A lone aspartate sits in a loop amid the largely hydrophobic surface considered here, flanked by leucines and isoleucines from neighbouring loops, a helix and a strand. The surface belongs to a Stage 0 sporulation protein A homolog from Eubacteriales, and the sequence may represent only one domain. The binder is a 118-residue nanobody. All complex structures and binding outcomes described below are computed predictions, not measurements.

Target sequence: MEDSKISVLIADDNKEFCSILNDYLLNQKDIVVTGIAKDGREALQLIQERKPDLVVLDIIMPHLDGLGVLEQLNTLDIEKIPRVIILVRV

Starting nanobody: EVQLQASGGGLVQPGGSLRLSCAASGITLSDKISSWYRQAPGKQREVVATILTDGSIKYQDSVEGRFTISRDMAKNTVYLQMNSLKPEDTAVYFCNAFDLYGGYRSYWGQGTQVTVSS

Folding the sequences together gives this model.
Amino acid sequence: MEDSKISVLIADDNKEFCSILNDYLLNQKDIVVTGIAKDGREALQLIQERKPDLVVLDIIMPHLDGLGVLEQLNTLDIEKIPRVIILVRV
Amino acid sequence: EVQLQASGGGLVQPGGSLRLSCAASGITLSDKISSWYRQAPGKQREVVATILTDGSIKYQDSVEGRFTISRDMAKNTVYLQMNSLKPEDTAVYFCNAFDLYGGYRSYWGQGTQVTVSS
């Protein structure tokens, strides 16, 4: 049972960076990665489906940027609002 | 009343430079995420540069190395220095202030037209 682990969604359109970050997080014993989103639309979908504890969110993404994701989280009636870390060094 | 006043657009030849300014009133930019967006005719609005509250900066790949976002807290103003302009940079440019801690609210300025044409 993984109830004590922090579930993380990664949202970034840079596939190589996502792979590196995923590998790093999977080596952390108290973290599980529940999804990787390539743009803001996919990020919103996965937030609603996977209900992560934490989203690591890039600002610059196609279709819907990271600030747009945050705005929509405020207007959506979702059961669980994740905590957000904004990527600043990619 | 919150107002963001964007200015500095114009017509310039390829390779030229422009500096955009966005002066804010009714909010303090020091605790906001400041961004420049652009929208070309028939296209979606896209973010090109962002400066976070701690001063960290991100650029869209297509403008990195050519555009520089900066801010002047004393003047409550954010800037976009645009160098080596290309025809594909032609768009209406908008400034945005985003309140990360106040309910994820965006404040938008009116656009300023940038046209890069030979």

Numbering runs sequentially along each chain and follows no antibody scheme. The aspartate is target D65, which forms a hydrogen bond with Y37 of the nanobody framework. CDR2 lies over target I59, I60, I86 and V88, while CDR3 reaches along the helix bearing target L67, L70, E71 and N74. Each mutant is built on, and compared with, the working design, meaning the best one up to that point.

## Mutant 1: T50L

T50L replaces a CDR2 threonine that rests against target I59. On my reading of the prediction, the change is neutral for binding, and it is not kept. Leucine touches the same isoleucine while binder L52 loses its contact there, so the larger side chain may merely redistribute the packing.

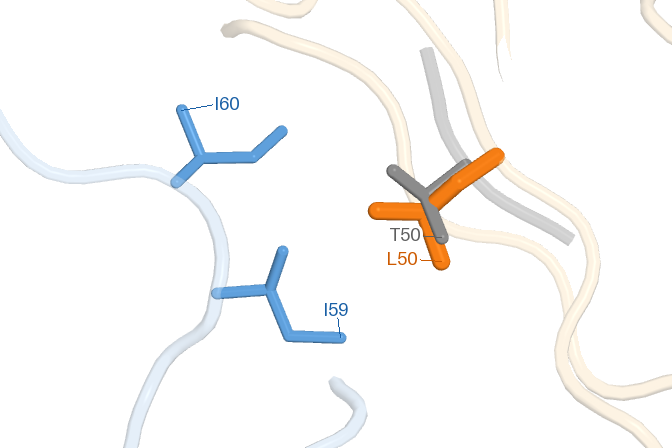
T50L near target I59 and I60, with the old side chain in gray, the new one in orange and target residues in blue. Throughout, dashed lines are the polar contacts of just the one model drawn; some don't hold up in repeat predictions, and the text doesn't count them.

## Mutant 2: Y104G

Y104G removes a CDR3 tyrosine side chain that lies against target L70 and N74. Predicted binding moves sharply downward, and no reliable placement of the nanobody emerges. Glycine leaves nothing to cover the leucine and makes the loop more flexible, either of which could contribute.

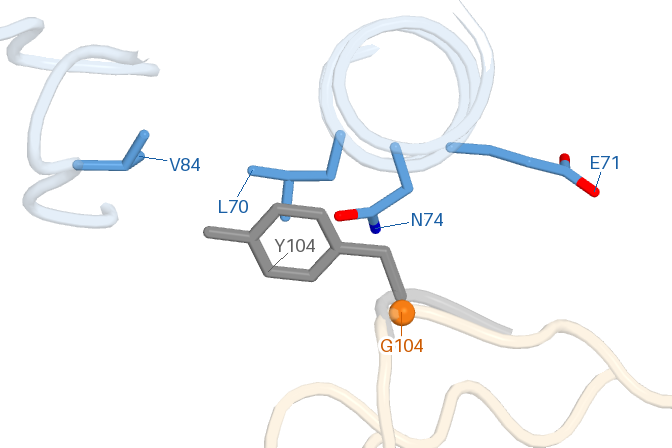
Y104G with target L70, E71, N74 and V84.

## Mutant 3: S34M and K58Q

S34M alters a CDR1 serine with no consistent target contact. K58Q alters a CDR2 lysine that forms a salt bridge with target D58 and touches target I60. Introduced together, they improve predicted binding, and this mutant becomes the working design.

M34 makes no consistent contact either. Q58 gives up the salt bridge, stays against I60 and forms a hydrogen bond to the backbone of target L87. Binder L52 and L100 lose contact with target V88 and I86, respectively. A neutral amide may suit this loop backbone, but neither change is tested alone, so the credit cannot be divided.

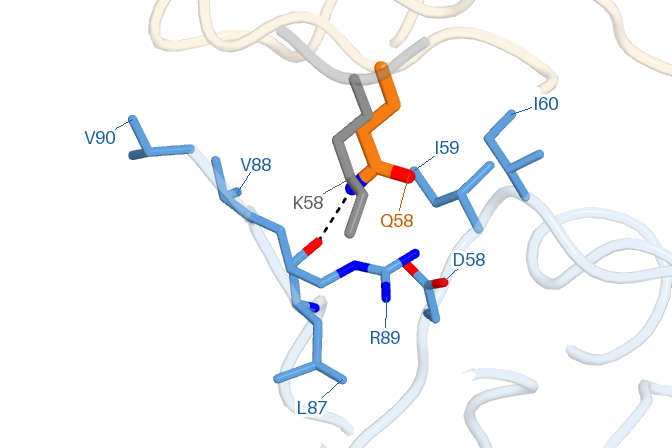
K58Q among target D58 to I60 and L87 to V90.

## Mutant 4: Q58Y

Q58Y exchanges the glutamine that meets target I60 and the L87 backbone for tyrosine. The prediction flags a large fall in affinity, with the position of the nanobody left uncertain. A rigid ring probably cannot fit between the target loops as a slender lysine or glutamine can.

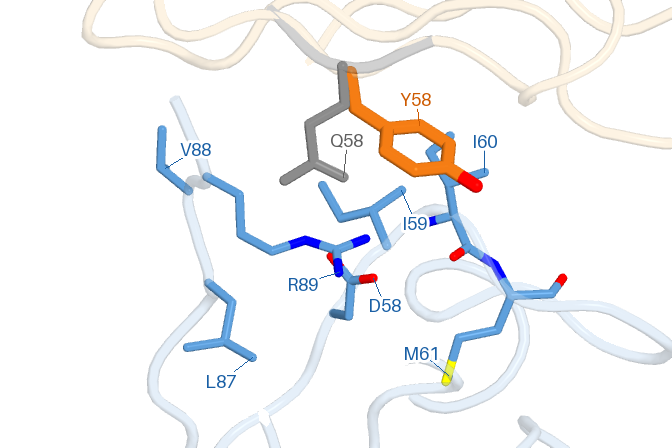
Q58Y laid onto the earlier design's pose, near target I59, I60, L87 and V88.

## Mutant 5: T28I

T28I concerns a CDR1 threonine that does not consistently reach the target. Compared with the working design, it gives equivalent predicted binding and is set aside. Isoleucine also stays clear of the target, which plausibly explains the indifference, although binder L100 regains contact with target I86.

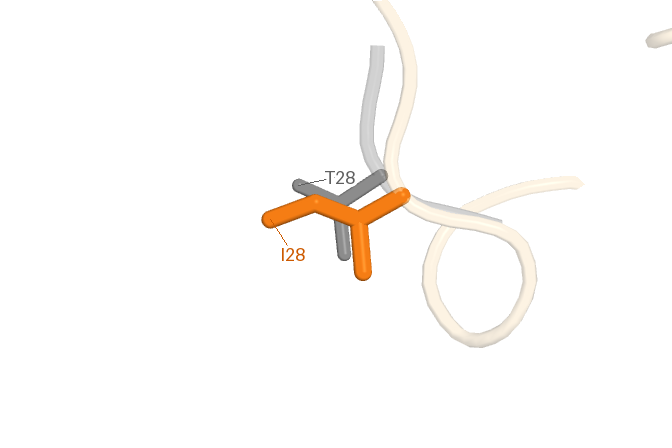
T28I, with no target residue close enough to be drawn.

## Mutant 6: Q58F

Q58F puts phenylalanine in place of the glutamine beside target I60 and L87. As I read the model, this is a major loss for binding, and no trustworthy arrangement of the complex results. Since tyrosine fares similarly, the difficulty seems to be the ring or the missing amide, and not the tyrosine hydroxyl.

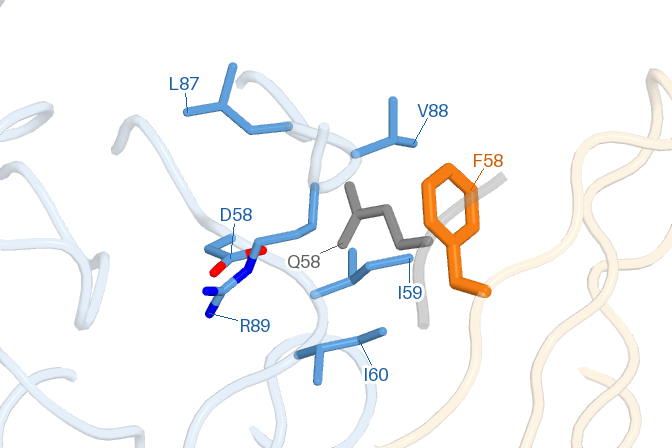
Q58F with target I59, I60, L87 and V88.

## Mutant 7: Q58Y and Y104G

Q58Y and Y104G together replace the glutamine at target I60 and L87 and the tyrosine at target L70 and N74. The predicted direction for binding is steeply down, and the docking is unresolved. Each change is already damaging alone, and there is no sign that one compensates for the other.

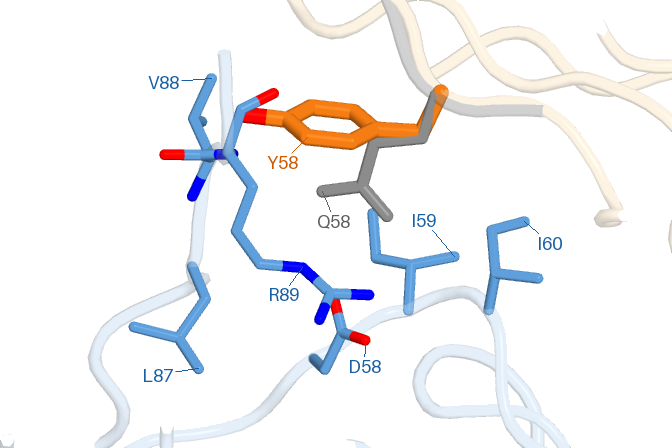
Q58Y laid onto the earlier design's pose, beside target I59, I60, L87 and V88.

## Mutant 8: Y104F

Y104F takes only the hydroxyl from the tyrosine lying against target L70 and N74. In this binder it has little predicted effect on binding, and tyrosine is retained. Phenylalanine keeps L70 and trades N74 for target I81, while binder Q58 slips off target I60. The ring therefore appears to do most of the work.

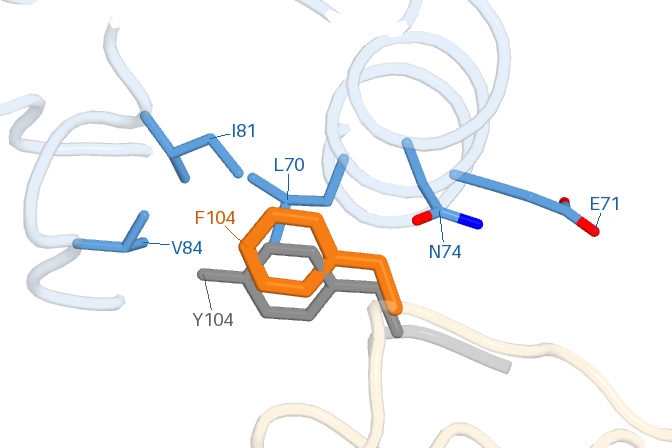
Y104F with target L70, N74, I81 and V84.

## Mutant 9: G103F and Y104G

G103F and Y104G in effect move an aromatic ring one position back in CDR3. The original glycine forms a backbone hydrogen bond with target N74, and the tyrosine touches target L70 and N74. Computed affinity drops markedly.

F103 preserves the backbone bond, but G104 only grazes target E71 and N74, and neither residue covers L70. A ring next door apparently cannot stand in for one at 104.

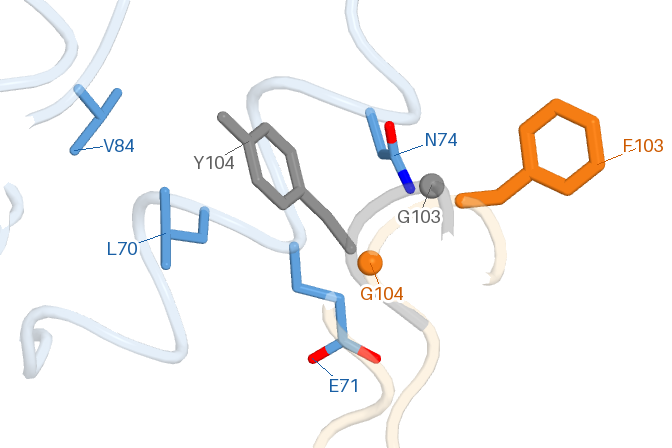
G103F and Y104G beside target L70, E71, N74 and V84.

## Mutant 10: F98M

F98M substitutes methionine for a CDR3 phenylalanine seated on target L67 and L70. Relative to the working design, predicted binding is looser. Methionine touches both leucines, binder Y37 gains target L67, and binder L52 loses target I59. These contacts do not clearly explain the decline, though a flexible chain may be costlier to hold in place.

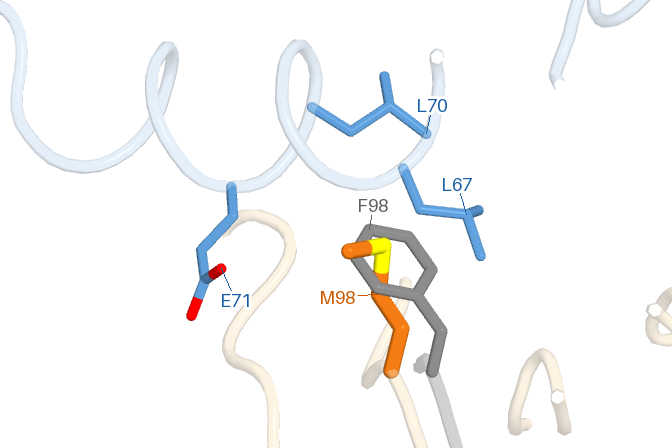
F98M with target L67, L70 and E71.

## Mutant 11: F98Y

F98Y adds a hydroxyl to the same ring over target L67 and L70. I take the prediction as a severe setback for binding, with no dependable model of the complex. The hydroxyl may crowd the site or become buried without a hydrogen-bonding partner.

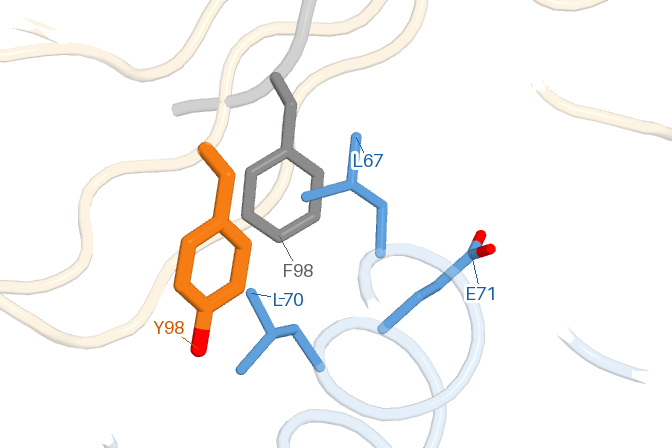
F98Y next to target L67, L70 and E71.

## Mutant 12: L52F

L52F enlarges a CDR2 leucine that contacts target I59 and I86. The expected effect on binding is strongly negative. Phenylalanine keeps both contacts and adds target V88. Binder Q58 gains a hydrogen bond to target D58 and binder L100 reaches I86, while binder T50 loses I59. The contacts do not account for so large a loss, although the ring may displace its neighbours unfavourably.

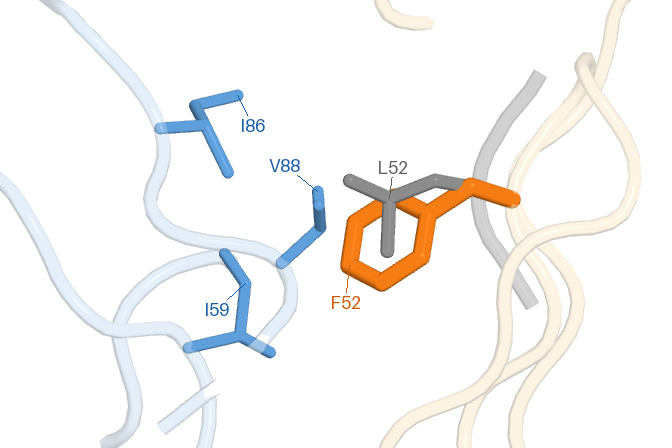
L52F with target I59, I86 and V88.

## Mutant 13: F98L

F98L places a smaller, branched side chain where phenylalanine meets target L67 and L70. Once introduced, it strengthens predicted binding and is carried into the working design.

Leucine holds both contacts, and the interface shifts around it. Binder Y104 gains target L73 and I81, and binder L52 exchanges target I59 for V88. Binder V47 loses target I60, and binder Q58 loses its bond to target L87. A compact nonpolar residue, less flexible than methionine and less bulky than a ring, may let CDR3 settle more closely on the helix.

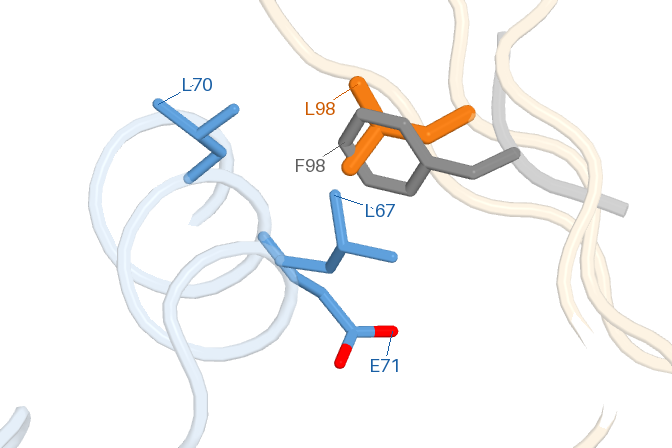
F98L against target L67, L70 and E71.

## Mutant 14: Y104W

Y104W enlarges a tyrosine that now sits among target L70, L73, I81 and V84 and forms a hydrogen bond to the backbone of target P82. The model signals a heavy drop in affinity.

Tryptophan touches the same hydrophobic residues but lacks the P82 bond. Binder G103 loses its bond to target N74, binder L98 leaves target L67, and binder Q58 moves from target I60 to I59 and the L87 backbone. Since phenylalanine is tolerated earlier without a hydroxyl, the likelier cause is a double ring that pushes CDR3 out of position.

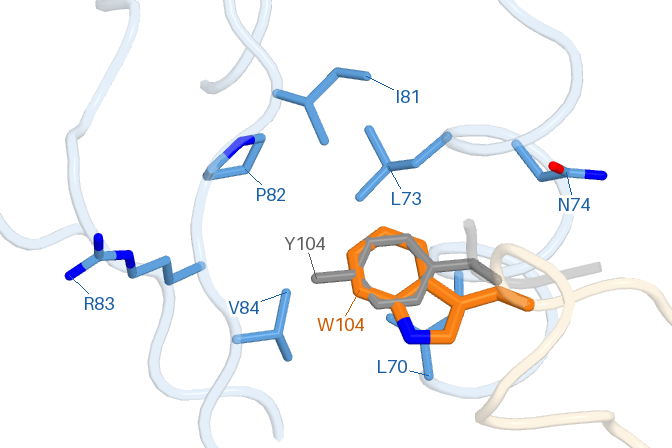
Y104W among target L70, L73, I81, P82 and V84.

## Mutant 15: L98P and G103V

L98P and G103V alter the leucine on target L67 and L70 and the glycine whose backbone bonds to target N74. Against the working design, the pair gives far weaker predicted binding and no credible docked structure. Proline and valine both restrict the backbone and could distort CDR3, but their effects cannot be separated.

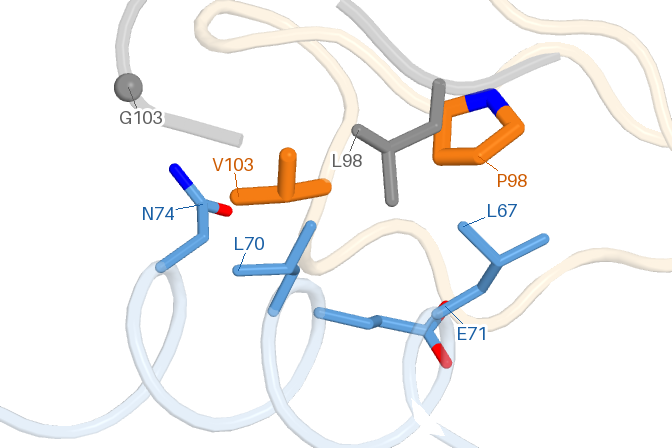
L98P and G103V laid onto the earlier design's pose, with target L67, L70, E71 and N74.

## Mutant 16: Y104G

Y104G is now made with L98 present, removing the tyrosine that spans target L70, L73, I81, P82 and V84. To my eye the computed result is a large loss for binding, and the nanobody again cannot be placed with assurance. The improvement at 98 evidently does not make the ring dispensable.

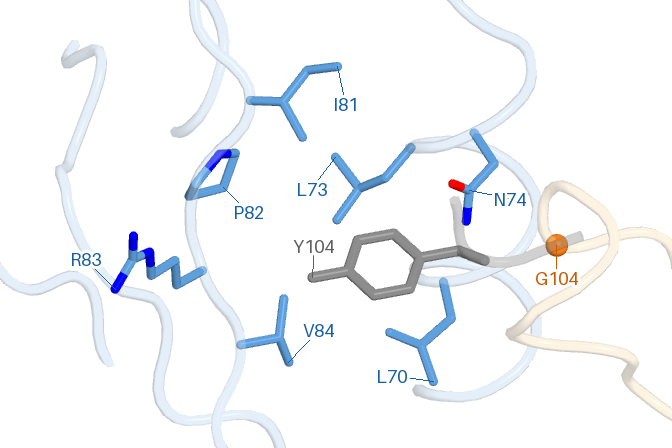
Y104G with target L70, L73, I81, P82 and V84.

## Mutant 17: L100F

L100F changes a CDR3 leucine that only brushes target L70. Predicted binding moves upward, and the mutant becomes the working design.

Phenylalanine lies against target L70, V84 and I86, bridging helix and strand. Binder L52, Q58 and Y104 lose contact with target V88, I60 and I81, respectively. The ring probably fills a hydrophobic space that leucine leaves partly empty, outweighing those losses.

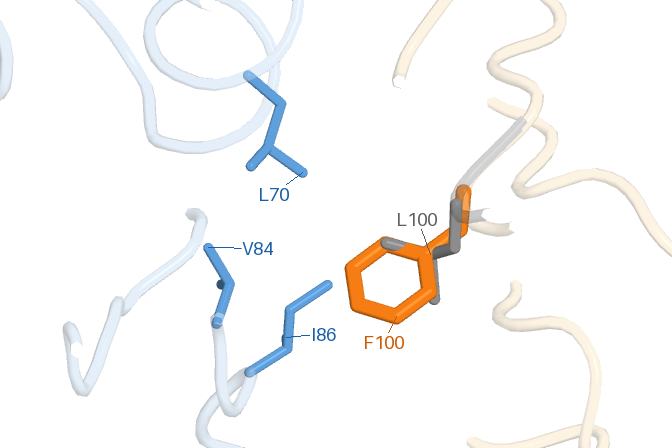
L100F with target L70, V84 and I86.

## Mutant 18: Y104S

Y104S puts serine in place of the tyrosine, which here rests on target L70 and L73. In this background it greatly impairs predicted binding, leaving the orientation of the nanobody in doubt. Serine is less flexible than glycine yet fares similarly, which points to the missing hydrophobic ring as the main problem.

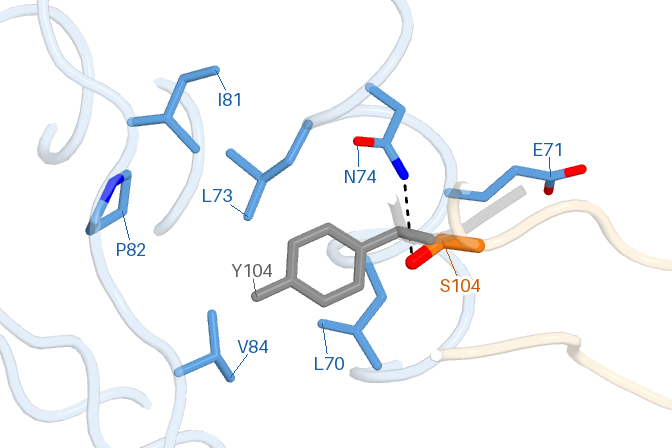
Y104S near target L70, L73, N74 and V84.

## Mutant 19: Y59D

Y59D replaces a CDR2 tyrosine that makes only marginal contact with target I60. Predicted affinity falls steeply, and no convincing complex is obtained. So slight a contact does not explain the result. The tyrosine may support the nanobody's own structure, or a negative charge may be unwelcome near this hydrophobic loop and its aspartates.

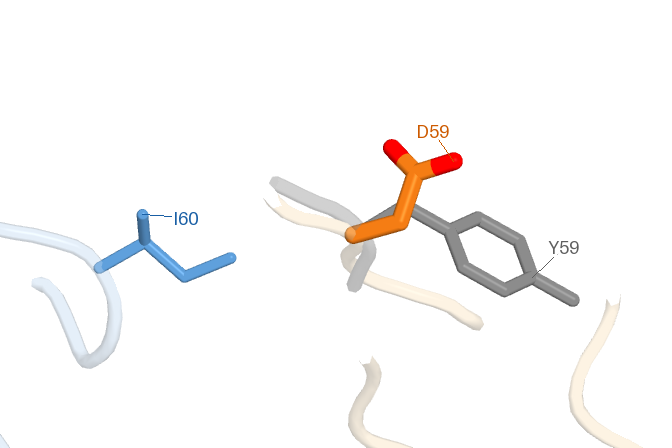
Y59D beside target I60.

## What the target wants from a binder

The best design is mutant 17, which carries S34M, K58Q, F98L and L100F. Its predicted binding is far better than that of the starting nanobody, although the modelled interface is only moderately certain.

Final nanobody: EVQLQASGGGLVQPGGSLRLSCAASGITLSDKIMSWYRQAPGKQREVVATILTDGSIQYQDSVEGRFTISRDMAKNTVYLQMNSLKPEDTAVYFCNALDFYGGYRSYWGQGTQVTVSS

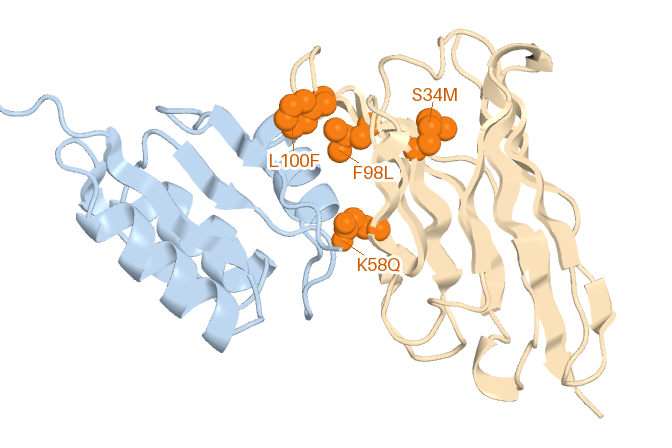
The final complex, with the target in pale blue, the binder in pale orange and side chains that differ from the start as orange spheres.

The predictions favor a closely fitted hydrophobic cluster around target L70, supplied by CDR3. Binder position 98 does best with a compact leucine over target L67 and L70, position 100 with a phenylalanine reaching target V84 and I86, and position 104 with a single aromatic ring, either tyrosine or phenylalanine. In CDR2 they favor a slender polar residue at 58, where the final glutamine touches target I59 and V88 and bonds to the R89 backbone, although its benefit is seen only together with M34.

Hydrogen bonds border this cluster, from binder Y37 to target D65, from the G103 backbone to target N74, and from binder S106 and W108 to target E71. Their individual importance remains untested.

The predictions disfavor aromatic rings at binder 58, phenylalanine at 52, methionine or tyrosine at 98, aspartate at 59, the pairing of proline at 98 with valine at 103, and either a small residue or tryptophan at 104. Added hydrophobicity at 28 or 50 brings no clear benefit. Overall, the models reward nonpolar side chains matched in size and shape to the space available.